Interviewer: The site on this target sets a mixed chemical problem: greasy helix faces and prolines lie close to both positive and negative side chains. A binder has to cover the first without leaving the second unpaired. The target is a tetratricopeptide repeat protein from Alphaproteobacteria, possibly just one domain of it, and the binder is a 74-residue minibinder. What are the two sequences?

Designer: Both are read from their first residue.

Target: MNFLPPRRKHLNTTLKTAIAAITLAGMTGTAMANDTQLQFSVESNATRSISSAATAFERGDYAKSVSFSKYALKQGLKKSRKTAALSNLCAALGVQAQYDDAMEACNKALELKPDNWRALSNRAVLHSLTGNEEQARTDMQAAIVLAADEPKLAQNQKILG

Starting binder: MSDKEKIEAIIIAIIRTLLAEGVKLYQQILALDELEQKNKLDKKDVKIIQTLIKILSKKGMKVHGKIKTLSDQI

Predicted structure:
Amino acid sequence: MNFLPPRRKHLNTTLKTAIAAITLAGMTGTAMANDTQLQFSVESNATRSISSAATAFERGDYAKSVSFSKYALKQGLKKSRKTAALSNLCAALGVQAQYDDAMEACNKALELKPDNWRALSNRAVLHSLTGNEEQARTDMQAAIVLAADEPKLAQNQKILG
Amino acid sequence: MSDKEKIEAIIIAIIRTLLAEGVKLYQQILALDELEQKNKLDKKDVKIIQTLIKILSKKGMKVHGKIKTLSDQI
């Protein structure tokens, strides 16, 4: 009664799930968040060095995050783990305003896996930070299409509009 | 370029095309949702918008499923 508009209450479960996934990221996942800046995202569920890069990133040690990500990339990773390491590298470089190197890392990640939502979200943040707002919106919307239930995507989408 | 690399390149191109389609469908749903929120519409127009959102959402679910299937091949 109090959670959905009356006009949406009668959708079937399958359709509600699909619409909720698409609209939740744009409408409810960022409600009352007081974050005024776009956020990079790191992957922590991978090899030890990729997880170490994510931990360093979350602690604000971005130089160490870069070092762990580059170390991971030297280890002959399979495509999905290589993509995660490149996406983490993109985030750590991007926070440090090393935009050209960050963009190269994000682009390499998306060459391997064009459907990696985290790399798309990170590239969207870079595009916004470098004044490419239309490209930022497109990349963020692609990330949302792929992973609509991720809370950071909902926050970033709200900021980008 | 090996045959495997050629196949993967084609799959990646198809994923990019499908993702662009998914983004267009999402943008149409957002535009319809915004139109419904910002206007005092009668029941007939509300039902039309809800029907269009339902159609677009079904297409979006199929696009997402195709991307998932293709991504598993690379």

Interviewer: And how far can we trust what follows?

Designer: Structures and outcomes alike are computed by a structure prediction model, not measured, so whether any of these designs really binds is unknown. In the starting model, binder helix 1 does most of the work. L19, V23 and Y26 cover target residues A142, V145, L146 and their neighbours, while E8 pairs with the target's K79, and D33 and E36 pair with its R8. Helix 2 adds I67 and S71 near the target's D115.

Interviewer: Start with helix 2. Would H64I strengthen how the binder grips the target?

Designer: No, it is predicted to weaken the grip badly, so the starting design stays the template. H64 only grazes the target's V145 and L146, and with I64 the model no longer settles on a placement. Isoleucine gives up the polar ring, but such light contacts don't explain so large a loss.

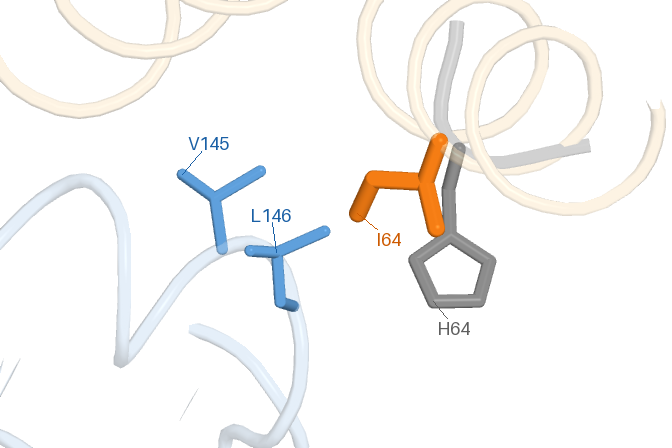
Close-up of H64I laid onto the starting pose, with the old side chain in gray, the new one in orange and target residues V145 and L146 in blue. Here and below, any dashes link polar atoms that lie close in one sampled model; the discussion ignores those that don't recur across predictions.

Interviewer: Now helix 1. Sort L30M into one of three bins: stronger binder, weaker binder, or no change.

Designer: Stronger binder, by prediction, and a plain gain, so M30 joins the template. L30 lightly touches the target's Q141 and Q157; M30 rests against P5 instead, and nearby D33 adds a salt bridge to R7. A likely reason is that methionine's long, flexible, nonpolar chain suits the proline.

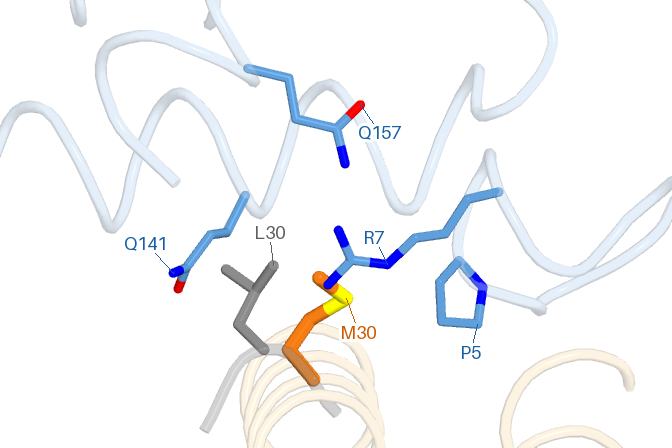
Close-up of L30M with target residues P5, R7, Q141 and Q157.

Interviewer: Does the I53D variant represent an improvement in binding to the target?

Designer: No, the model predicts a severe regression, and the template stands. I53, on helix 2, has slight contact with the target's L4 and R8. With D53 the predicted complex loses its definition. Swapping a greasy side chain for a charged one probably hurts, though the few contacts at stake don't account for the scale of it.

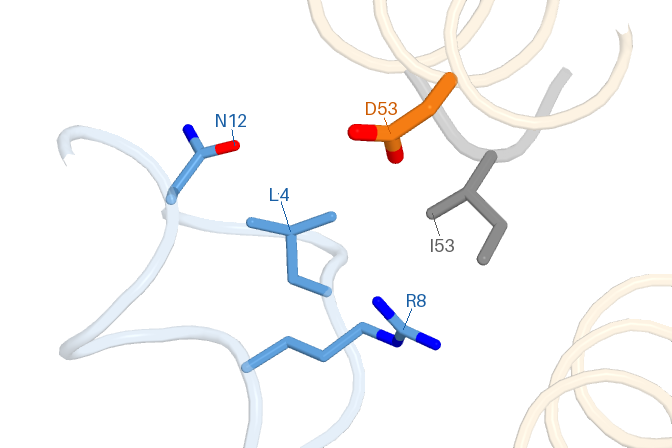
Close-up of I53D laid onto the template's pose, with target residues L4, R8 and N12.

Interviewer: I'd welcome your opinion on whether L19W+D33K pushes the affinity of the binder up or down.

Designer: Down, and steeply, in the prediction; the template is unchanged. Both sit on helix 1. L19 fills in against the target's A142, V145 and L146, while D33 holds salt bridges to R7 and R8. The mutant has no reliable pose. K33 would set positive charge against two arginines, a probable problem, but the pair can't tell us how much W19 contributes.

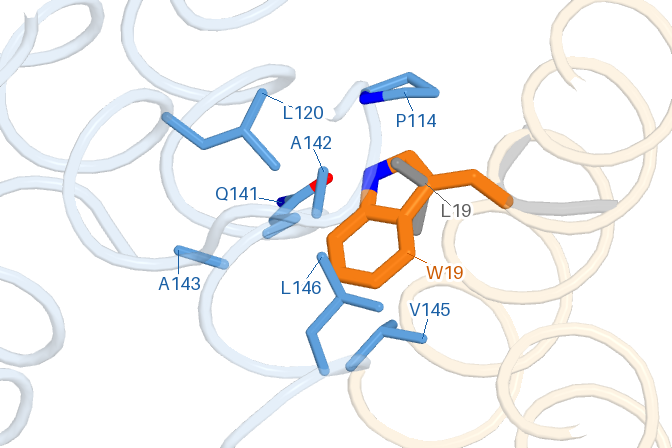
Close-up of L19W laid onto the template's pose, with target residues P114, L120, Q141, A142, A143, V145 and L146.

Interviewer: Back to position 64. Would H64F strengthen the grip?

Designer: No, a much weaker grip is predicted, and the template is kept. In the current template, H64 touches the target's M1 and L146 and its side chain hydrogen-bonds to the backbone of L146. F64 keeps only the contact with L146. Elsewhere, L19 loses V145, Y26 its hydrogen bond to Q157, and I29 its contact with P5. Phenylalanine's side chain can't replace the lost hydrogen bond, which is likely part of the cost.

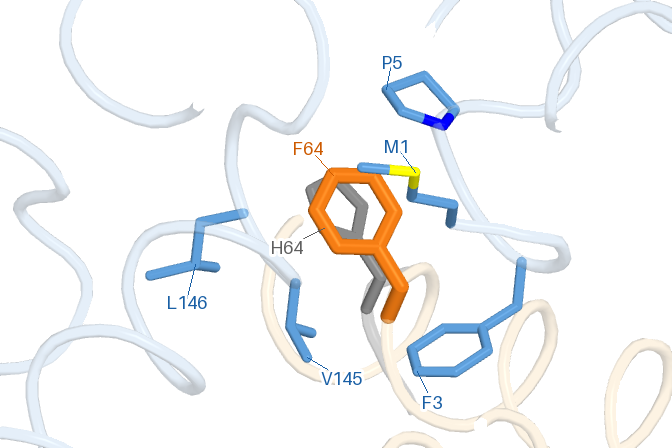
Close-up of H64F with target residues M1, F3, P5, V145 and L146.

Interviewer: Sort S57M+G60L: stronger, weaker, or no change?

Designer: Weaker binder, by a wide predicted margin, so the template holds. On helix 2, S57 lies against the target's L4 and G60 just brushes F3. With both replaced, the model can't place the binder dependably. Two larger side chains may crowd a close approach, but the mutant doesn't show which one matters more.

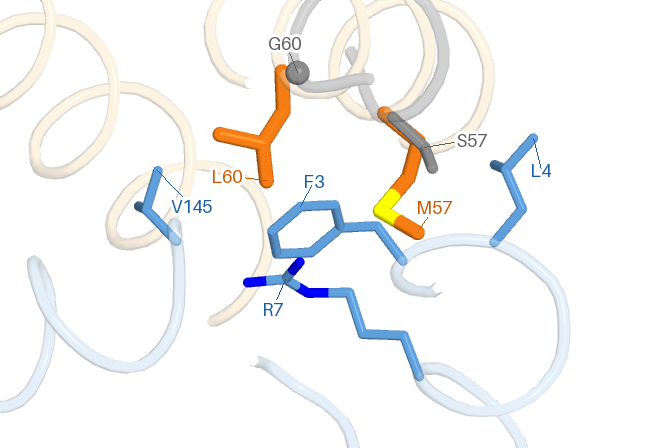
Close-up of S57M+G60L with target residues F3, L4, R7 and V145.

Interviewer: Does the D33F+S57L variant represent an improvement?

Designer: No, a large regression is predicted, and the template remains. D33 is the helix 1 residue paired with the target's R7 and R8; S57 is the small one beside L4. No trustworthy pose survives. F33 can't form those salt bridges, a plausible part of the loss, though L57 changes at the same time.

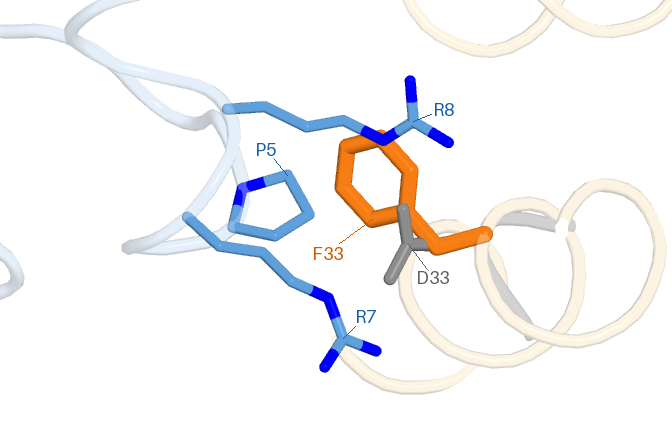
Close-up of D33F laid onto the template's pose, with target residues P5, R7 and R8.

Interviewer: A subtler one: does I15V push affinity up or down?

Designer: Down, and by a lot, according to the model, so I15 stays in the template. On helix 1, I15 sits against the target's P114. V15 keeps that contact and even reaches D115, yet the whole pose shifts. Valine is only slightly smaller, and the local contacts don't explain the result.

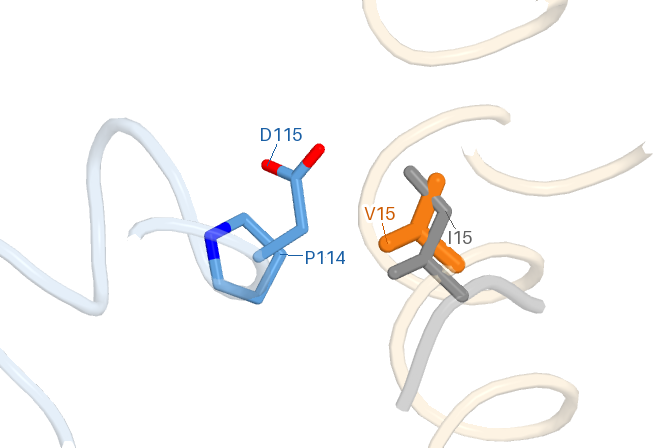
Close-up of I15V with target residues P114 and D115.

Interviewer: Would E8R+M61F strengthen the grip?

Designer: No, it is predicted to weaken it heavily; the template is unchanged. E8, on helix 1, forms a salt bridge with the target's K79, and M61, on helix 2, touches M1. The mutant's pose can't be relied on. R8 would put like charge near K79, which probably hurts, but F61 can't be cleared of blame.

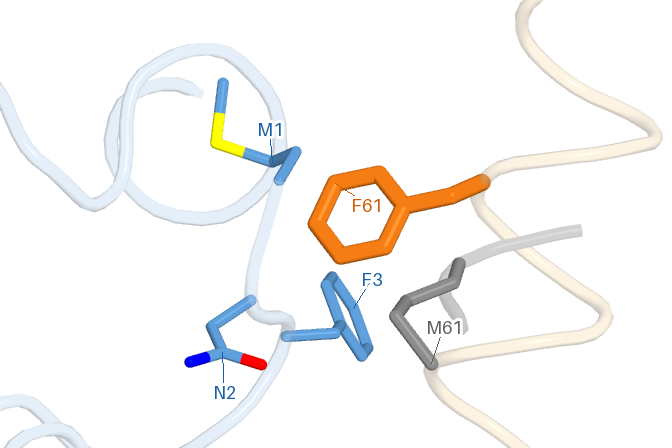
Close-up of M61F laid onto the template's pose, with target residues M1, N2 and F3.

Interviewer: Which bin for I53V+S57E?

Designer: Weaker binder, again by a large predicted margin, and the template stays. Both are on helix 2, with I53 lightly touching the target's L4 and R8, and S57 against L4. The model loses confidence in the arrangement. E57 brings bulk and charge up to a greasy leucine, a likely mismatch, while the share owed to V53 is unknown.

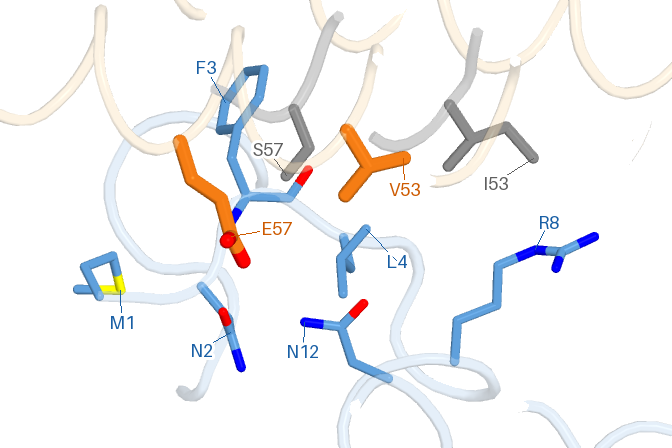
Close-up of I53V+S57E laid onto the template's pose, with target residues M1, N2, F3, L4, R8 and N12.

Interviewer: Does M61N, on its own, represent an improvement?

Designer: Yes, a plain improvement is predicted, and N61 enters the template. M61 merely rests on the target's M1, whereas the N61 side chain hydrogen-bonds to the backbone of M1 and F3. Asparagine's polar group probably suits this exposed backbone better than a nonpolar chain does.

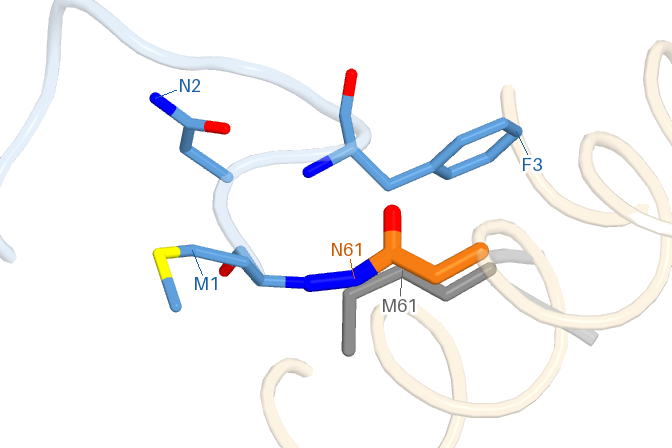
Close-up of M61N with target residues M1, N2 and F3.

Interviewer: Affinity up or down for Q27H+N39V?

Designer: Down, sharply, in the prediction, so neither mutation is kept. Q27, on helix 1, both touches and hydrogen-bonds to the target's Q141; H27 holds no steady contact. Y26 also loses its contact with Q141 and its hydrogen bond to the backbone of G161. N39, in the loop, touches nothing before or after. The shape of histidine may not suit Q141, though the two mutations aren't separated.

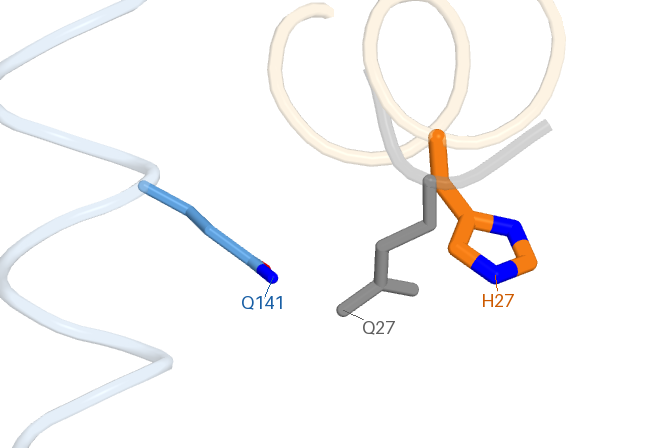
Close-up of Q27H with target residue Q141.

Interviewer: Would E36R+K40H strengthen the grip?

Designer: No, predicted binding stays roughly where it was, and the template is left alone. In this template, neither E36, at the end of helix 1, nor K40, in the loop, has a steady target contact, and their replacements find none. That probably explains the small effect, even though the pose shifts and I29 loses P5.

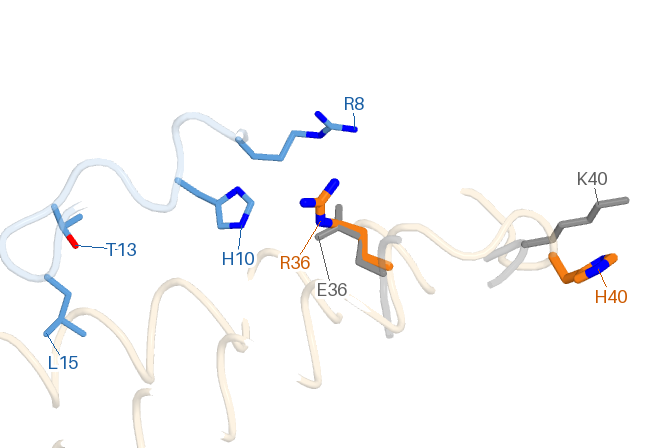
Close-up of E36R+K40H with target residues R8, H10, T13 and L15.

Interviewer: Sort I12K+H64K.

Designer: Stronger binder, a plain predicted gain, and both lysines join the template. On helix 1, K12 keeps I12's contact with the target's P114 and adds a side-chain hydrogen bond to the backbone of E111, despite sitting near the like-charged K79. K64 retains H64's contact with L146 and the hydrogen bond to its backbone. Nearby, R16 gains a salt bridge to E111 and S71 a hydrogen bond to K113, while I15 loses D115. The new polar contacts plausibly help, but the credit can't be split.

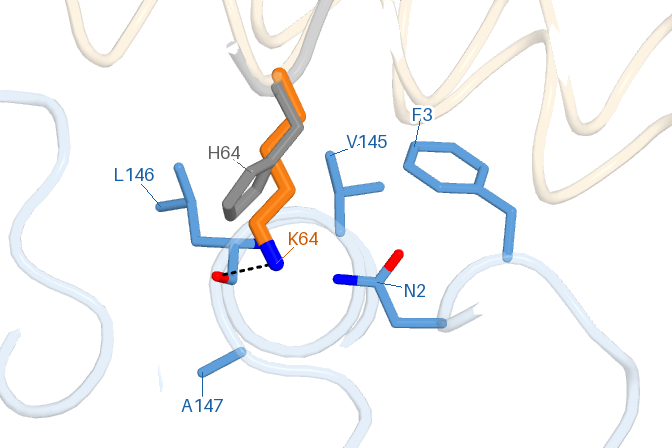
Close-up of H64K with target residues N2, F3, V145, L146 and A147.

Interviewer: Does M30R+I74D represent an improvement?

Designer: No, a large regression is predicted, and the template keeps M30 and I74. M30 lies against the target's P5 and P6, and I74, at the chain's end, hydrogen-bonds to K79 through its own backbone. The mutant has no dependable pose. R30 trades a nonpolar contact with prolines for a charge, a likely cost, but D74 may matter too.

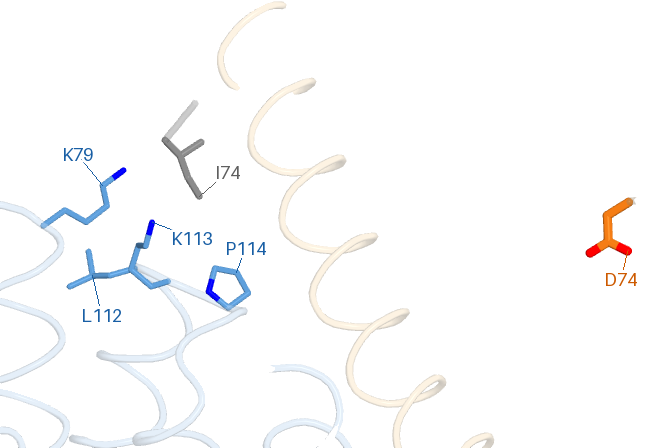
Close-up of I74D laid onto the template's pose, with target residues K79, L112, K113 and P114.

Interviewer: And K64H+S71N, up or down?

Designer: Down, by a large predicted step, so the template stands. H64 makes the same contacts as K64. N71 still hydrogen-bonds to the target's K113 and D115, but the backbone hydrogen bond from position 71 to K113 is gone. That loss may contribute, though the mutations came together and the listed contacts look too similar to explain the whole drop.

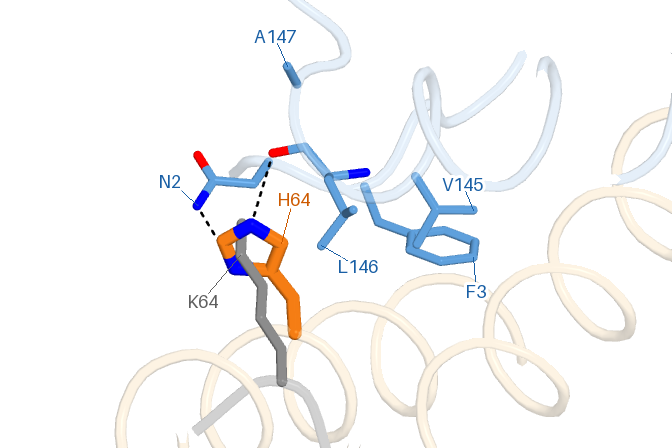
Close-up of K64H with target residues N2, F3, V145, L146 and A147.

Interviewer: So which design finishes best?

Designer: The template carrying I12K, L30M, M61N and H64K. It is predicted to be far better than the start, with a confidently modelled interface.

Final binder: MSDKEKIEAIIKAIIRTLLAEGVKLYQQIMALDELEQKNKLDKKDVKIIQTLIKILSKKGNKVKGKIKTLSDQI

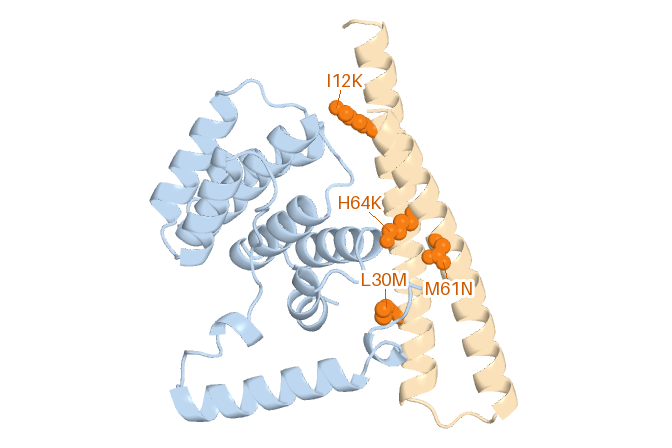
The whole final complex, with the target in pale blue, the binder in pale orange and the side chains that differ from the start as orange spheres.

Interviewer: What does this target want from a binder?

Designer: The predictions favor a greasy stripe on helix 1: L19, V23 and Y26 against the target's Q141, A142, V145 and L146, I15 by P114, and a flexible nonpolar M30 by P5 and P6. Even I15V costs a great deal, for reasons the contacts don't show.

Around that stripe, charges should match. Acids suit position 8, facing K79, and position 33, facing R7 and R8; the mutants replacing them all fare badly, though always alongside a second mutation. Position 36 looks more forgiving. Q27 is worth keeping for Q141, with similar doubt.

Helix 2 wants polar side chains that reach the target's backbone: N61 near M1 and F3, and lysine or histidine at 64 by L146. Isoleucine and phenylalanine at 64 each fail alone in the model. S57 and G60 are best left small, and I53 and S71 left as they are, though only I53D was tried singly among these four. What to avoid, then, is bulk near L4 and F3, positive charge facing K79 or the arginines without another contact to pay for it, and greasy replacements where a side chain already hydrogen-bonds to backbone.